# Reading the interface between a helical minibinder and a DUF4783 domain

## The strand face and the helix that covers it

The most distinctive feature of this site is a phenylalanine on a β-strand, a flat aromatic surface with charged residues not far away. It belongs to a DUF4783 domain-containing protein from Paludibacter, and the binder is a 72-residue, three-helix minibinder. The structures and the rankings below are all computed; no experiment has tested them.

Target sequence: MKRCIALLSIVLTTLVSAQFCNAQSFESQSASIAAAFNAKNATALSAYFCNSVELVLPGLDDTYPKVQARNHVADFFAKQPTKSFEILHQGSRANVSFIVGQLTTVTSSFRVNMLFKKEGNVLKIYQLRIE

Starting binder sequence: SEKARRRLRRAFQDLAIDLAILEQKMEDPDSEPARIAVSAISRVLRFIAGGMRGGPEELYNEVRSRIEALSQ

This is the structural model for those sequences.
């Protein structure tokens, strides 16, 4: 019992500290990312890419350097003009930093998953899935 | 195969997202969000076990036990 309470306290303290640091930076990033989707701005979105990004789009599933990933996203935005993008869930807890969103285009609706890892001291997208 | 490993890795990533969402909503492990997350985890594990031969029930029980430990 006492060991479980101590472990929970340590985990909770660690989560609060990590969330405090990440929440300030990550919340600003999530707003900018949503704006980039709504503006169909692949260049602005790519500012948040890691140097290497696992990218999943309709008909495409591979890992690309940042610039190539940006180009593929630009092609996607051109073929699927965004009507709206809405964040459904986001968080930076434990070992997971993520955004889950809903992308509505003129012709379809997509679920968007973004996974983040630290590159330096900044959370950057290492996986972007639009499915 | 590489495709199978990629599918498994993505299932674990989706599970981690679901657990993080649960943690955000968890005030009570018996709450509706907690039960939904456990059900989602169970479905992912059964899917993975269906693609792997062996003892899927044992894997399911082990993961469930570790999740319950984290909730305390």
């Amino acid at each position: 019992m006492k060991r479980c309470i101590a472990l929970l306290s340590i985990v909770l303290t660690t989560l609060v500290s990590a969330q405090f640091c990440n929440a300030q930076s990550f919340e600003s990033q999530s707003a900018s990312i949503a704006a980039a989707f709504n503006a169909k701005n692949a260049t602005a979105l790519s500012a948040y890419f890691c140097n290497s990004v696992e990218l999943v789009l309709p008909g495409l599933d591979d890992t690309y350097p940042k610039v190539q990933a940006r180009n593929h996203v630009a092609d996607f935005f051109a073929k699927q003009p965004t009507k709206s993008f809405e964040i459904l869930h986001q968080g930076s807890r434990a070992n997971v930093s993520f955004i889950v969103g809903q992308l509505t285009t003129v012709t379809s609706s997509f679920r968007v998953n973004m996974l983040f890892k630290k590159e330096g001291n900044v959370l950057k997208i290492y996986q972007l899935r639009i499915e | 195969s590489e495709k199978a490993r990629r599918r498994l890795r993505r299932a674990f990533q989706d599970l981690a997202i679901d657990l993080a969402i649960l943690e955000q909503k968890m005030e009570d492990p018996d709450s509706e969000p907690a039960r939904i997350a456990v059900s989602a985890i169970s479905r992912v594990l059964r899917f993975i076990a269906g693609g792997m031969r062996g003892g899927p029930e044992e894997l399911y029980n082990e993961v469930r036990s570790r999740i319950e430990a984290l909730s305390q």

The phenylalanine is the target's Phe98. In the starting model, the binder's helix 1 does nearly all the work. Ile17, Ala20 and Ile21 pack against Phe98, with Ile17 also on Leu115 and Ile21 on His89. Toward the start of the helix, Arg6, Arg9 and Arg10 form salt bridges with the target's acids Glu54 and Asp61, while Asp14 pairs with the target's Arg129. Between them, Gln13 rests on Leu115 and hydrogen-bonds to Gln127. Further along, Gln24 packs on Arg93 and reaches the backbone of Gln90.

## Arg129 and Arg93, two arginines of the target

Trial 1 makes one edit to the starting design, Asp14 to Leu. It ranks worse in silico, so the starting design remains the working design. Asp14 forms a salt bridge with the target's Arg129; with Leu14 the model no longer settles on a trustworthy binding arrangement, which leaves no new contacts to read. The likely reason is that leucine has no charge to offer the arginine.

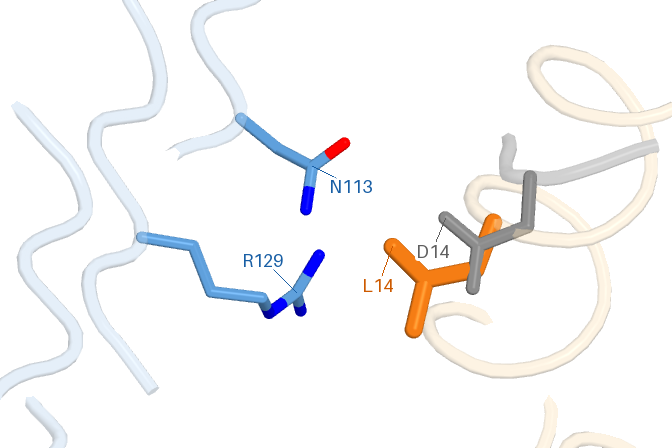
Close-up of Asp14 to Leu near the target's Asn113 and Arg129, with the old side chain in gray, the new one in orange and the target's residues in blue. Here and below, any dashes link polar atoms that lie close in one sampled model; a bond that most other predictions lack is treated as absent in the text.

Trial 2 turns to the other arginine with Glu23 to Met. The edit far outperforms the starting design in silico and is carried forward. Glu23 only grazes Arg93, whereas Met23 packs on both Arg93 and Ala94. The binder also shifts, bringing helix 2 into play: Val38 and Ile41 now pack on Ala94, and Leu45 on Asn95. A long, uncharged side chain probably suits this surface, though the shift may account for part of the predicted gain.

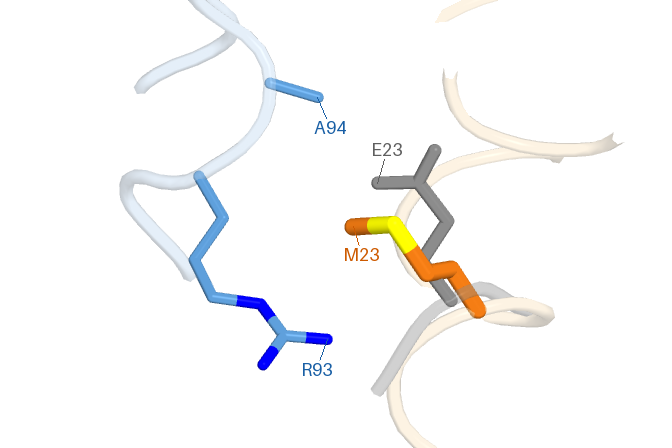
Close-up of Glu23 to Met beside the target's Arg93 and Ala94.

## Leu115 and Gln127, then both edges of the site

Trial 3 edits the middle of helix 1, Gln13 to Lys. It ranks far worse, and the working design keeps Gln13. That glutamine packs on the target's Leu115 and hydrogen-bonds to Gln127, but the lysine variant yields no arrangement the model trusts. A positive charge may simply be a poor match here, although without a reliable pose the contacts cannot confirm it.

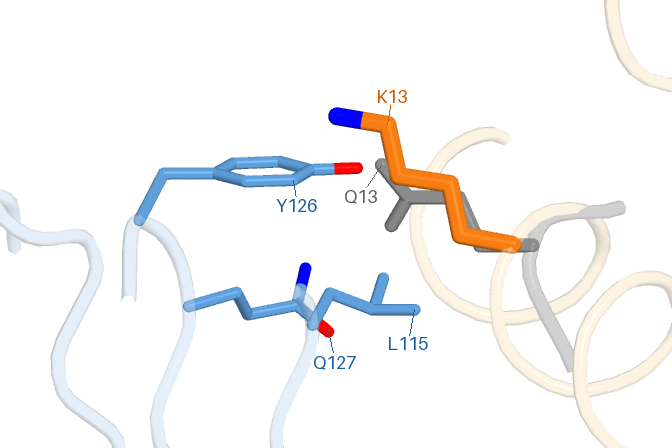
Close-up of Gln13 to Lys, with the variant laid onto the earlier design's pose, near the target's Leu115, Tyr126 and Gln127.

Trial 4 pairs Arg6 to His with Ile41 to Leu. Together they underperform the working design by a wide margin in silico, and neither is kept. Before the edits, Arg6 forms a salt bridge with the target's Asp61 and Ile41 packs on Ala94 from helix 2. Afterwards the predicted complex is too uncertain to interpret. Isoleucine and leucine are alike in size and polarity, so the size of the drop is hard to explain, and the pair cannot be separated.

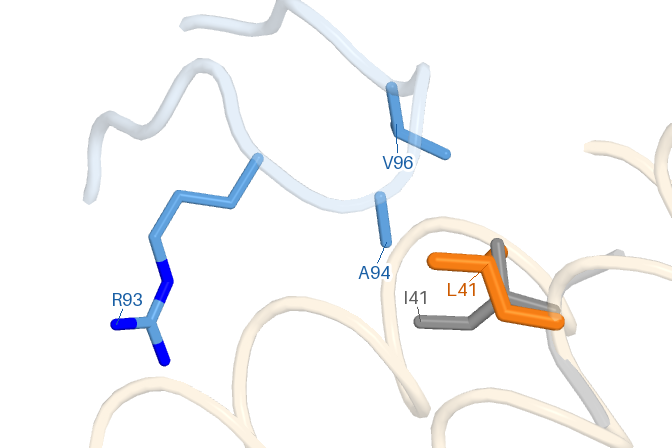
Close-up of Ile41 to Leu, with the variant laid onto the earlier design's pose, near the target's Arg93, Ala94 and Val96.

## Phe98, the acids and the second helix

Trial 5 combines Asp14 to Asn, Ile21 to Met, Ile41 to Ser and Leu45 to Val. The set ranks far worse and is dropped. Asn14 still hydrogen-bonds to the target's Arg129, but the salt bridge is gone. Met21 stays packed on His89 and Phe98. On helix 2, Ser41 and Val45 make only glancing contact with Ala94 and Val96, and Val38 leaves Ala94. Ala16 does gain packing on Val96, and the backbone of Met23 gains a hydrogen bond to Arg93. Losing the full charge at position 14 plausibly hurts, but four edits arrive together and none can be singled out.

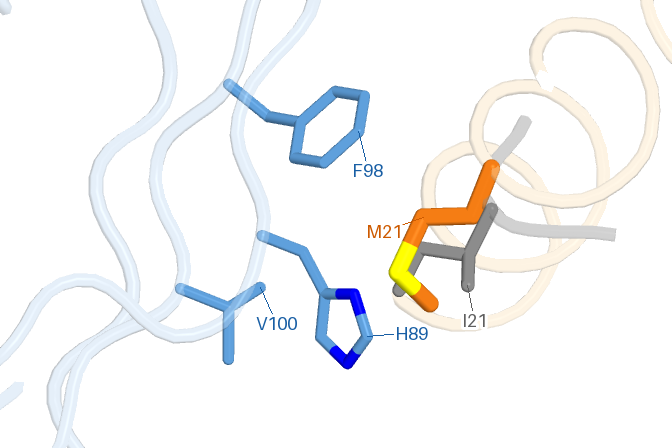
Close-up of Ile21 to Met near the target's His89, Phe98 and Val100.

Trial 6 brings Arg10 to Tyr, Ser42 to Gln, Leu45 to Val and Arg64 to Lys. This combination ranks worse, and the working design is unchanged. Tyr10 looks busy: it hydrogen-bonds to the target's Glu54 and Asp61 and packs on both, as well as on Val56, Gln127 and Arg129. Yet it brings no positive charge to answer the two acids, as Arg10 does, which may matter more. Elsewhere, Arg7 gains a salt bridge with Glu131, Met23 loses Ala94, and Val45 barely meets Val96. Positions 42 and 64 have no steady target contact before or after.

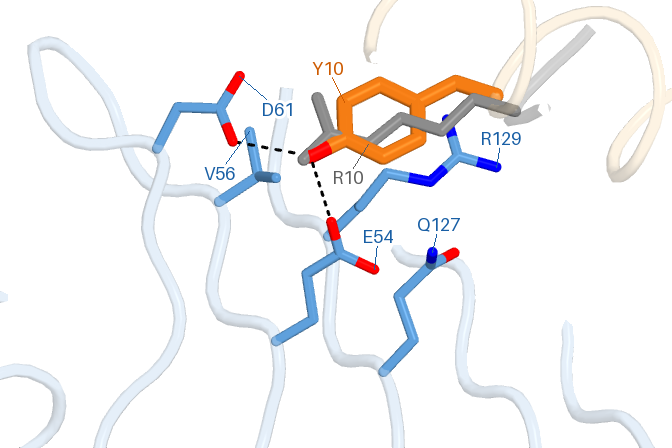
Close-up of Arg10 to Tyr near the target's Glu54, Val56, Asp61, Gln127 and Arg129.

Trial 7 tests Ile21 to Met again, now with Leu45 to Gln. The pair outperforms the working design in silico, and both edits are carried forward. Met21 holds the same neighbors as Ile21, His89 and Phe98. Gln45 only skims Ala94, Asn95 and Val96, where Leu45 packs on the last two. In addition, Arg10 now packs on Arg129 and Gln24 on Arg93, while Met23 gives up Ala94. A polar side chain may be at ease beside Asn95, but the two edits are not separated.

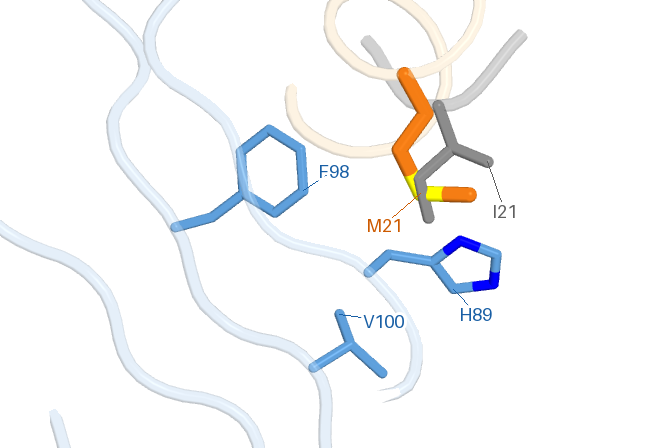
Close-up of Ile21 to Met near the target's His89, Phe98 and Val100.

Trial 8 makes four edits: Gln13 to Glu, Met21 back to Ile, Met23 to Leu and Ser31 to Ala. As a group they rank better and become part of the working design. The contacts hardly register the change. Glu13 keeps its packing on Leu115 and its hydrogen bond to Gln127, Ile21 stays on His89 and Phe98, and Leu23 stays on Arg93. Residue 31, in a loop, has no steady target contact either way. The contact pattern therefore does not explain the predicted gain, nor show which edit brings it.

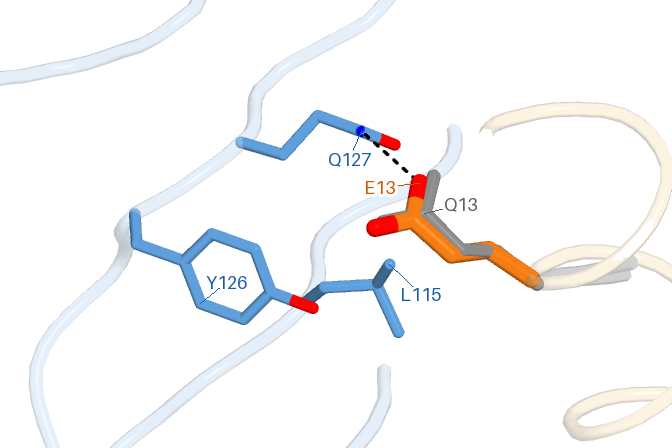
Close-up of Gln13 to Glu near the target's Leu115, Tyr126 and Gln127.

## Asp61, and the rim around Gln90

Trial 9 is the single edit Arg6 to Leu. It ranks level with the working design, which keeps Arg6. The salt bridge with the target's Asp61 disappears, and Leu6 merely skims Glu54 and Asp61, while Val38 gains packing on Ala94. The loss may be tolerated because Arg10 still pairs with Asp61.

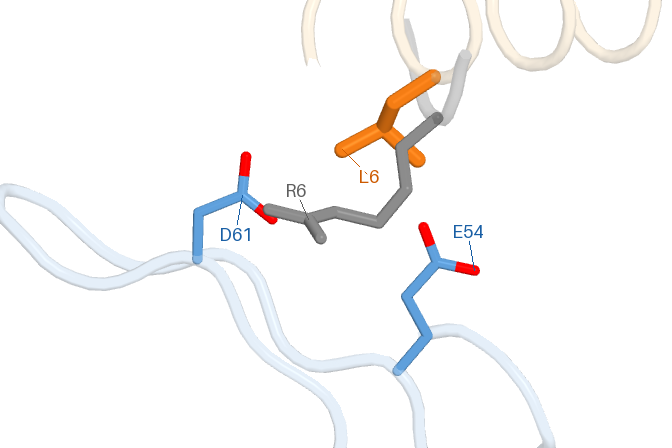
Close-up of Arg6 to Leu near the target's Glu54 and Asp61.

Trial 10 joins Gln24 to Met with Glu68 to Asp. In silico the result is about even, and neither edit is adopted. Gln24 packs on the target's Arg93 and its side chain hydrogen-bonds to the backbone of Gln90. Met24 gives up that bond but packs more widely, on Gln90, Gly91, Arg93 and Phe98. Broader nonpolar contact may offset the lost polar one. Residue 68, on helix 3, has no steady contact with the target.

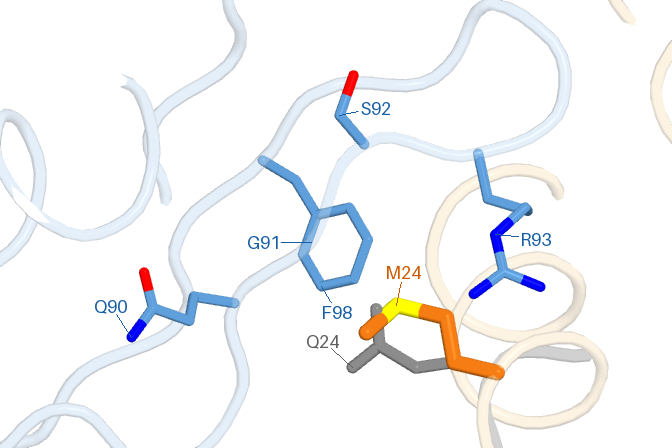
Close-up of Gln24 to Met near the target's Gln90, Gly91, Ser92, Arg93 and Phe98.

Trial 11 repeats Gln24 to Met, this time with Gly50 to Asn. Again the variant neither outperforms nor underperforms the working design in any clear way, and Gln24 and Gly50 stay. Met24 makes the same contacts as in the previous trial, and residue 50 has no steady target contact. The same trade of a hydrogen bond for packing probably applies.

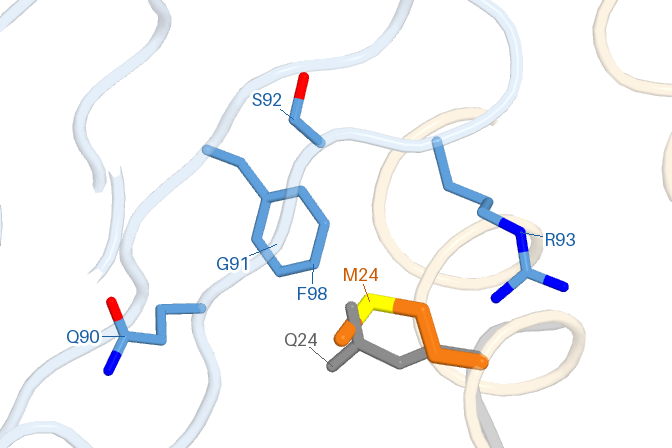
Close-up of Gln24 to Met, from the variant that also carries Gly50 to Asn, near the target's Gln90, Gly91, Ser92, Arg93 and Phe98.

Trial 12 changes Ser42 to Gln and Arg53 to Lys. The predicted ranking is essentially unchanged, and the working design stands. Neither position has a steady target contact before or after, which fits the flat outcome. Small differences appear elsewhere: the backbone of Leu23 gains a hydrogen bond to Arg93, Val38 packs on Ala94, and Gln24 loses its bond to the backbone of Gln90.

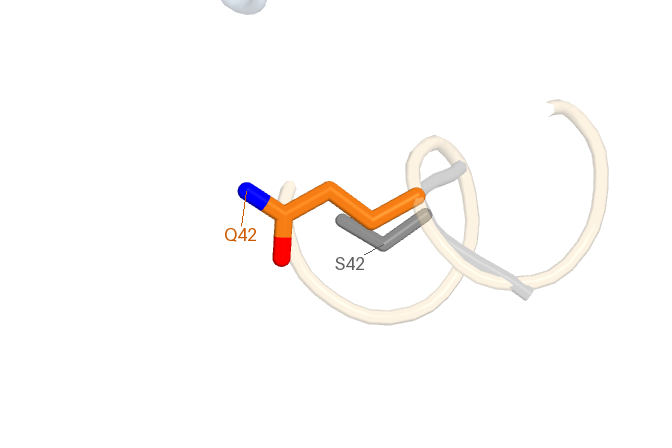
Close-up of Ser42 to Gln, where no target residue is close enough to be drawn.

## Helix 1 end to end, and the loop beyond

Trial 13 alters four helix 1 positions: Arg10 to Asp, Glu13 to Ala, Ala20 to Asp and Leu23 to Lys. The result ranks far worse, and all four are rejected. The originals engage Glu54 and Asp61, Leu115 and Gln127, Val96 and Phe98, and Arg93, respectively; the variant gives no dependable pose. Asp10 would set a negative charge against two target acids, a likely source of trouble, but the share of each edit is unknown.

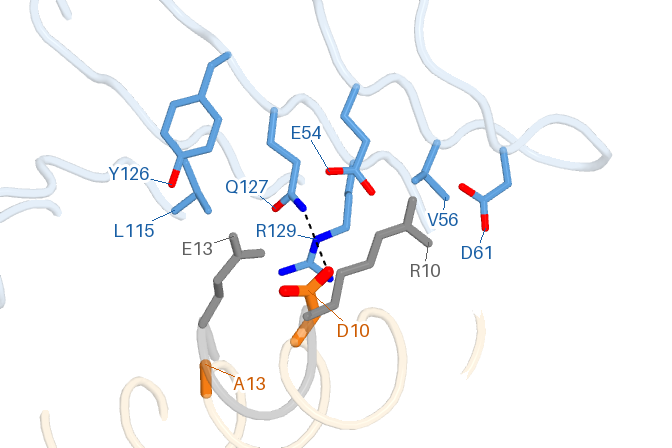
Close-up of Arg10 to Asp and Glu13 to Ala near the target's Glu54, Val56, Asp61, Leu115, Tyr126, Gln127 and Arg129.

Trial 14 applies Glu13 to Asp, Asp14 to Ala, Ile17 to Asn and Ile21 to Val. It underperforms heavily in silico, so the working design is retained. Here too the model finds no convincing arrangement. What is at stake is the contact of residue 13 with Leu115 and Gln127, the salt bridge to Arg129, and the packing of Ile17 and Ile21 around Phe98. Polar Asn17 is probably a poor partner for Phe98 and Leu115, though it cannot be blamed alone.

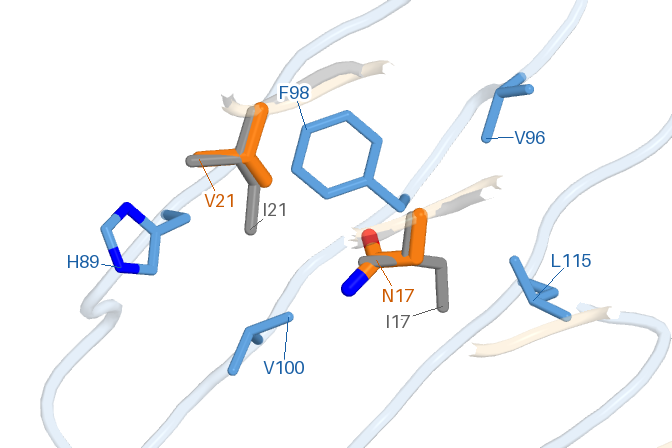
Close-up of Ile17 to Asn and Ile21 to Val, with the variant laid onto the earlier design's pose, near the target's His89, Val96, Phe98, Val100 and Leu115.

Trial 15 introduces Arg6 to Asn, Ala16 to Val, Ala20 to Ser and Ile21 to Leu. The group ranks far worse and is set aside. Asn6 loses Asp61 altogether, and Ser20 keeps Phe98 but not Val96. On the other side of the ledger, Val16 packs on Val96, which Ala16 only grazes, Leu21 keeps His89 and Phe98, and Val38 gains Ala94. So many contacts survive that they do not account for so large a predicted drop.

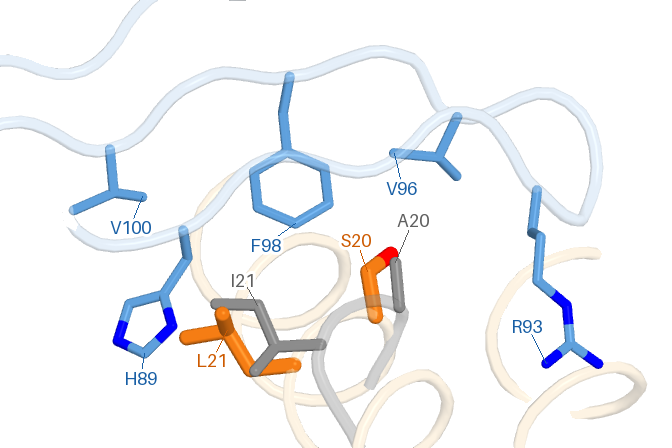
Close-up of Ile21 to Leu and Ala20 to Ser near the target's His89, Arg93, Val96, Phe98 and Val100.

Trial 16 edits the loop after helix 1, Pro29 to Leu. It ranks about level, and Pro29 stays. The proline only brushes the target's Arg93, and Leu29 has no steady target contact. With so little contact to lose, a flat result is unsurprising.

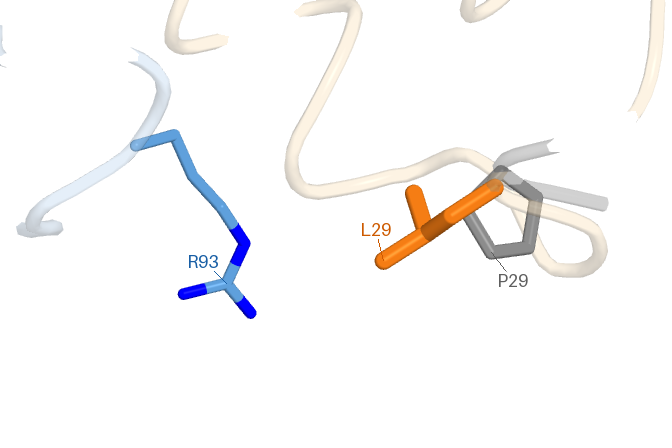
Close-up of Pro29 to Leu near the target's Arg93.

## The best design as a whole

The overall best is the design that emerges from trial 8. It differs from the start by Gln13 to Glu, Glu23 to Leu, Ser31 to Ala and Leu45 to Gln, and it ranks far better in silico, with a confidently predicted interface.

Final binder sequence: SEKARRRLRRAFEDLAIDLAILLQKMEDPDAEPARIAVSAISRVQRFIAGGMRGGPEELYNEVRSRIEALSQ

Helix 1 keeps its original pattern of contacts and adds Leu23 on the target's Arg93. Helix 2 now contributes Ile41 on Ala94 and Gln45, whose side chain hydrogen-bonds to the backbone of Asn95.

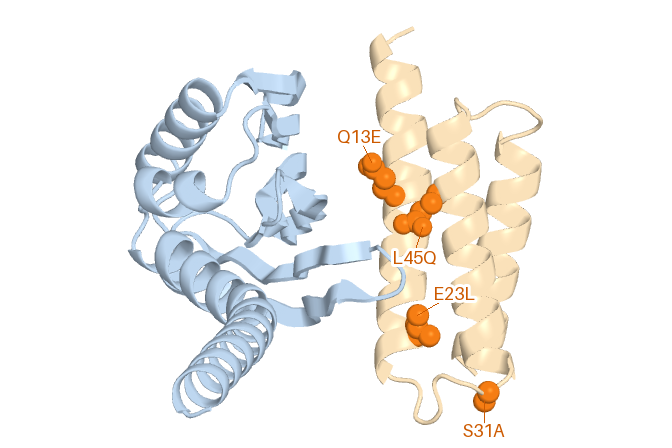
The whole final complex, with the target in pale blue, the binder in pale orange and the side chains that differ from the start as orange spheres.

## What this target wants from a binder

The predictions favor one helix laid along the strands, with its chemistry changing along its length. Near the target's Glu54 and Asp61 they favor positive charge, above all at position 10, where tyrosine and aspartate both appear only in losing groups. Position 6 is more forgiving, since leucine alone ranks level there.

Facing Arg129, the predictions favor an acid at position 14: leucine alone ranks worse, and asparagine and alanine occur only in groups that fall far behind. At position 13, glutamine and glutamate both fit beside Leu115 and Gln127, and lysine is the clear one to avoid.

Around Phe98 the favored side chains are nonpolar, with isoleucine at 17 and 21 and small alanine at 20. Methionine at 21 also appears in a design that ranks better. Polar or charged replacements at 17 and 20 occur only in heavily losing groups, so the warning is reasonable but not isolated.

At position 23, an uncharged, nonpolar side chain against Arg93 has the clearest support, because the change from glutamate to methionine is tested alone. Position 24 accepts glutamine or methionine. On helix 2, the working choices are isoleucine at 41 and glutamine at 45, though neither is tested alone. Positions without steady target contact, such as 42, 50, 53 and 68, show little predicted effect in the level-ranking pairs and are poor places to look for large gains.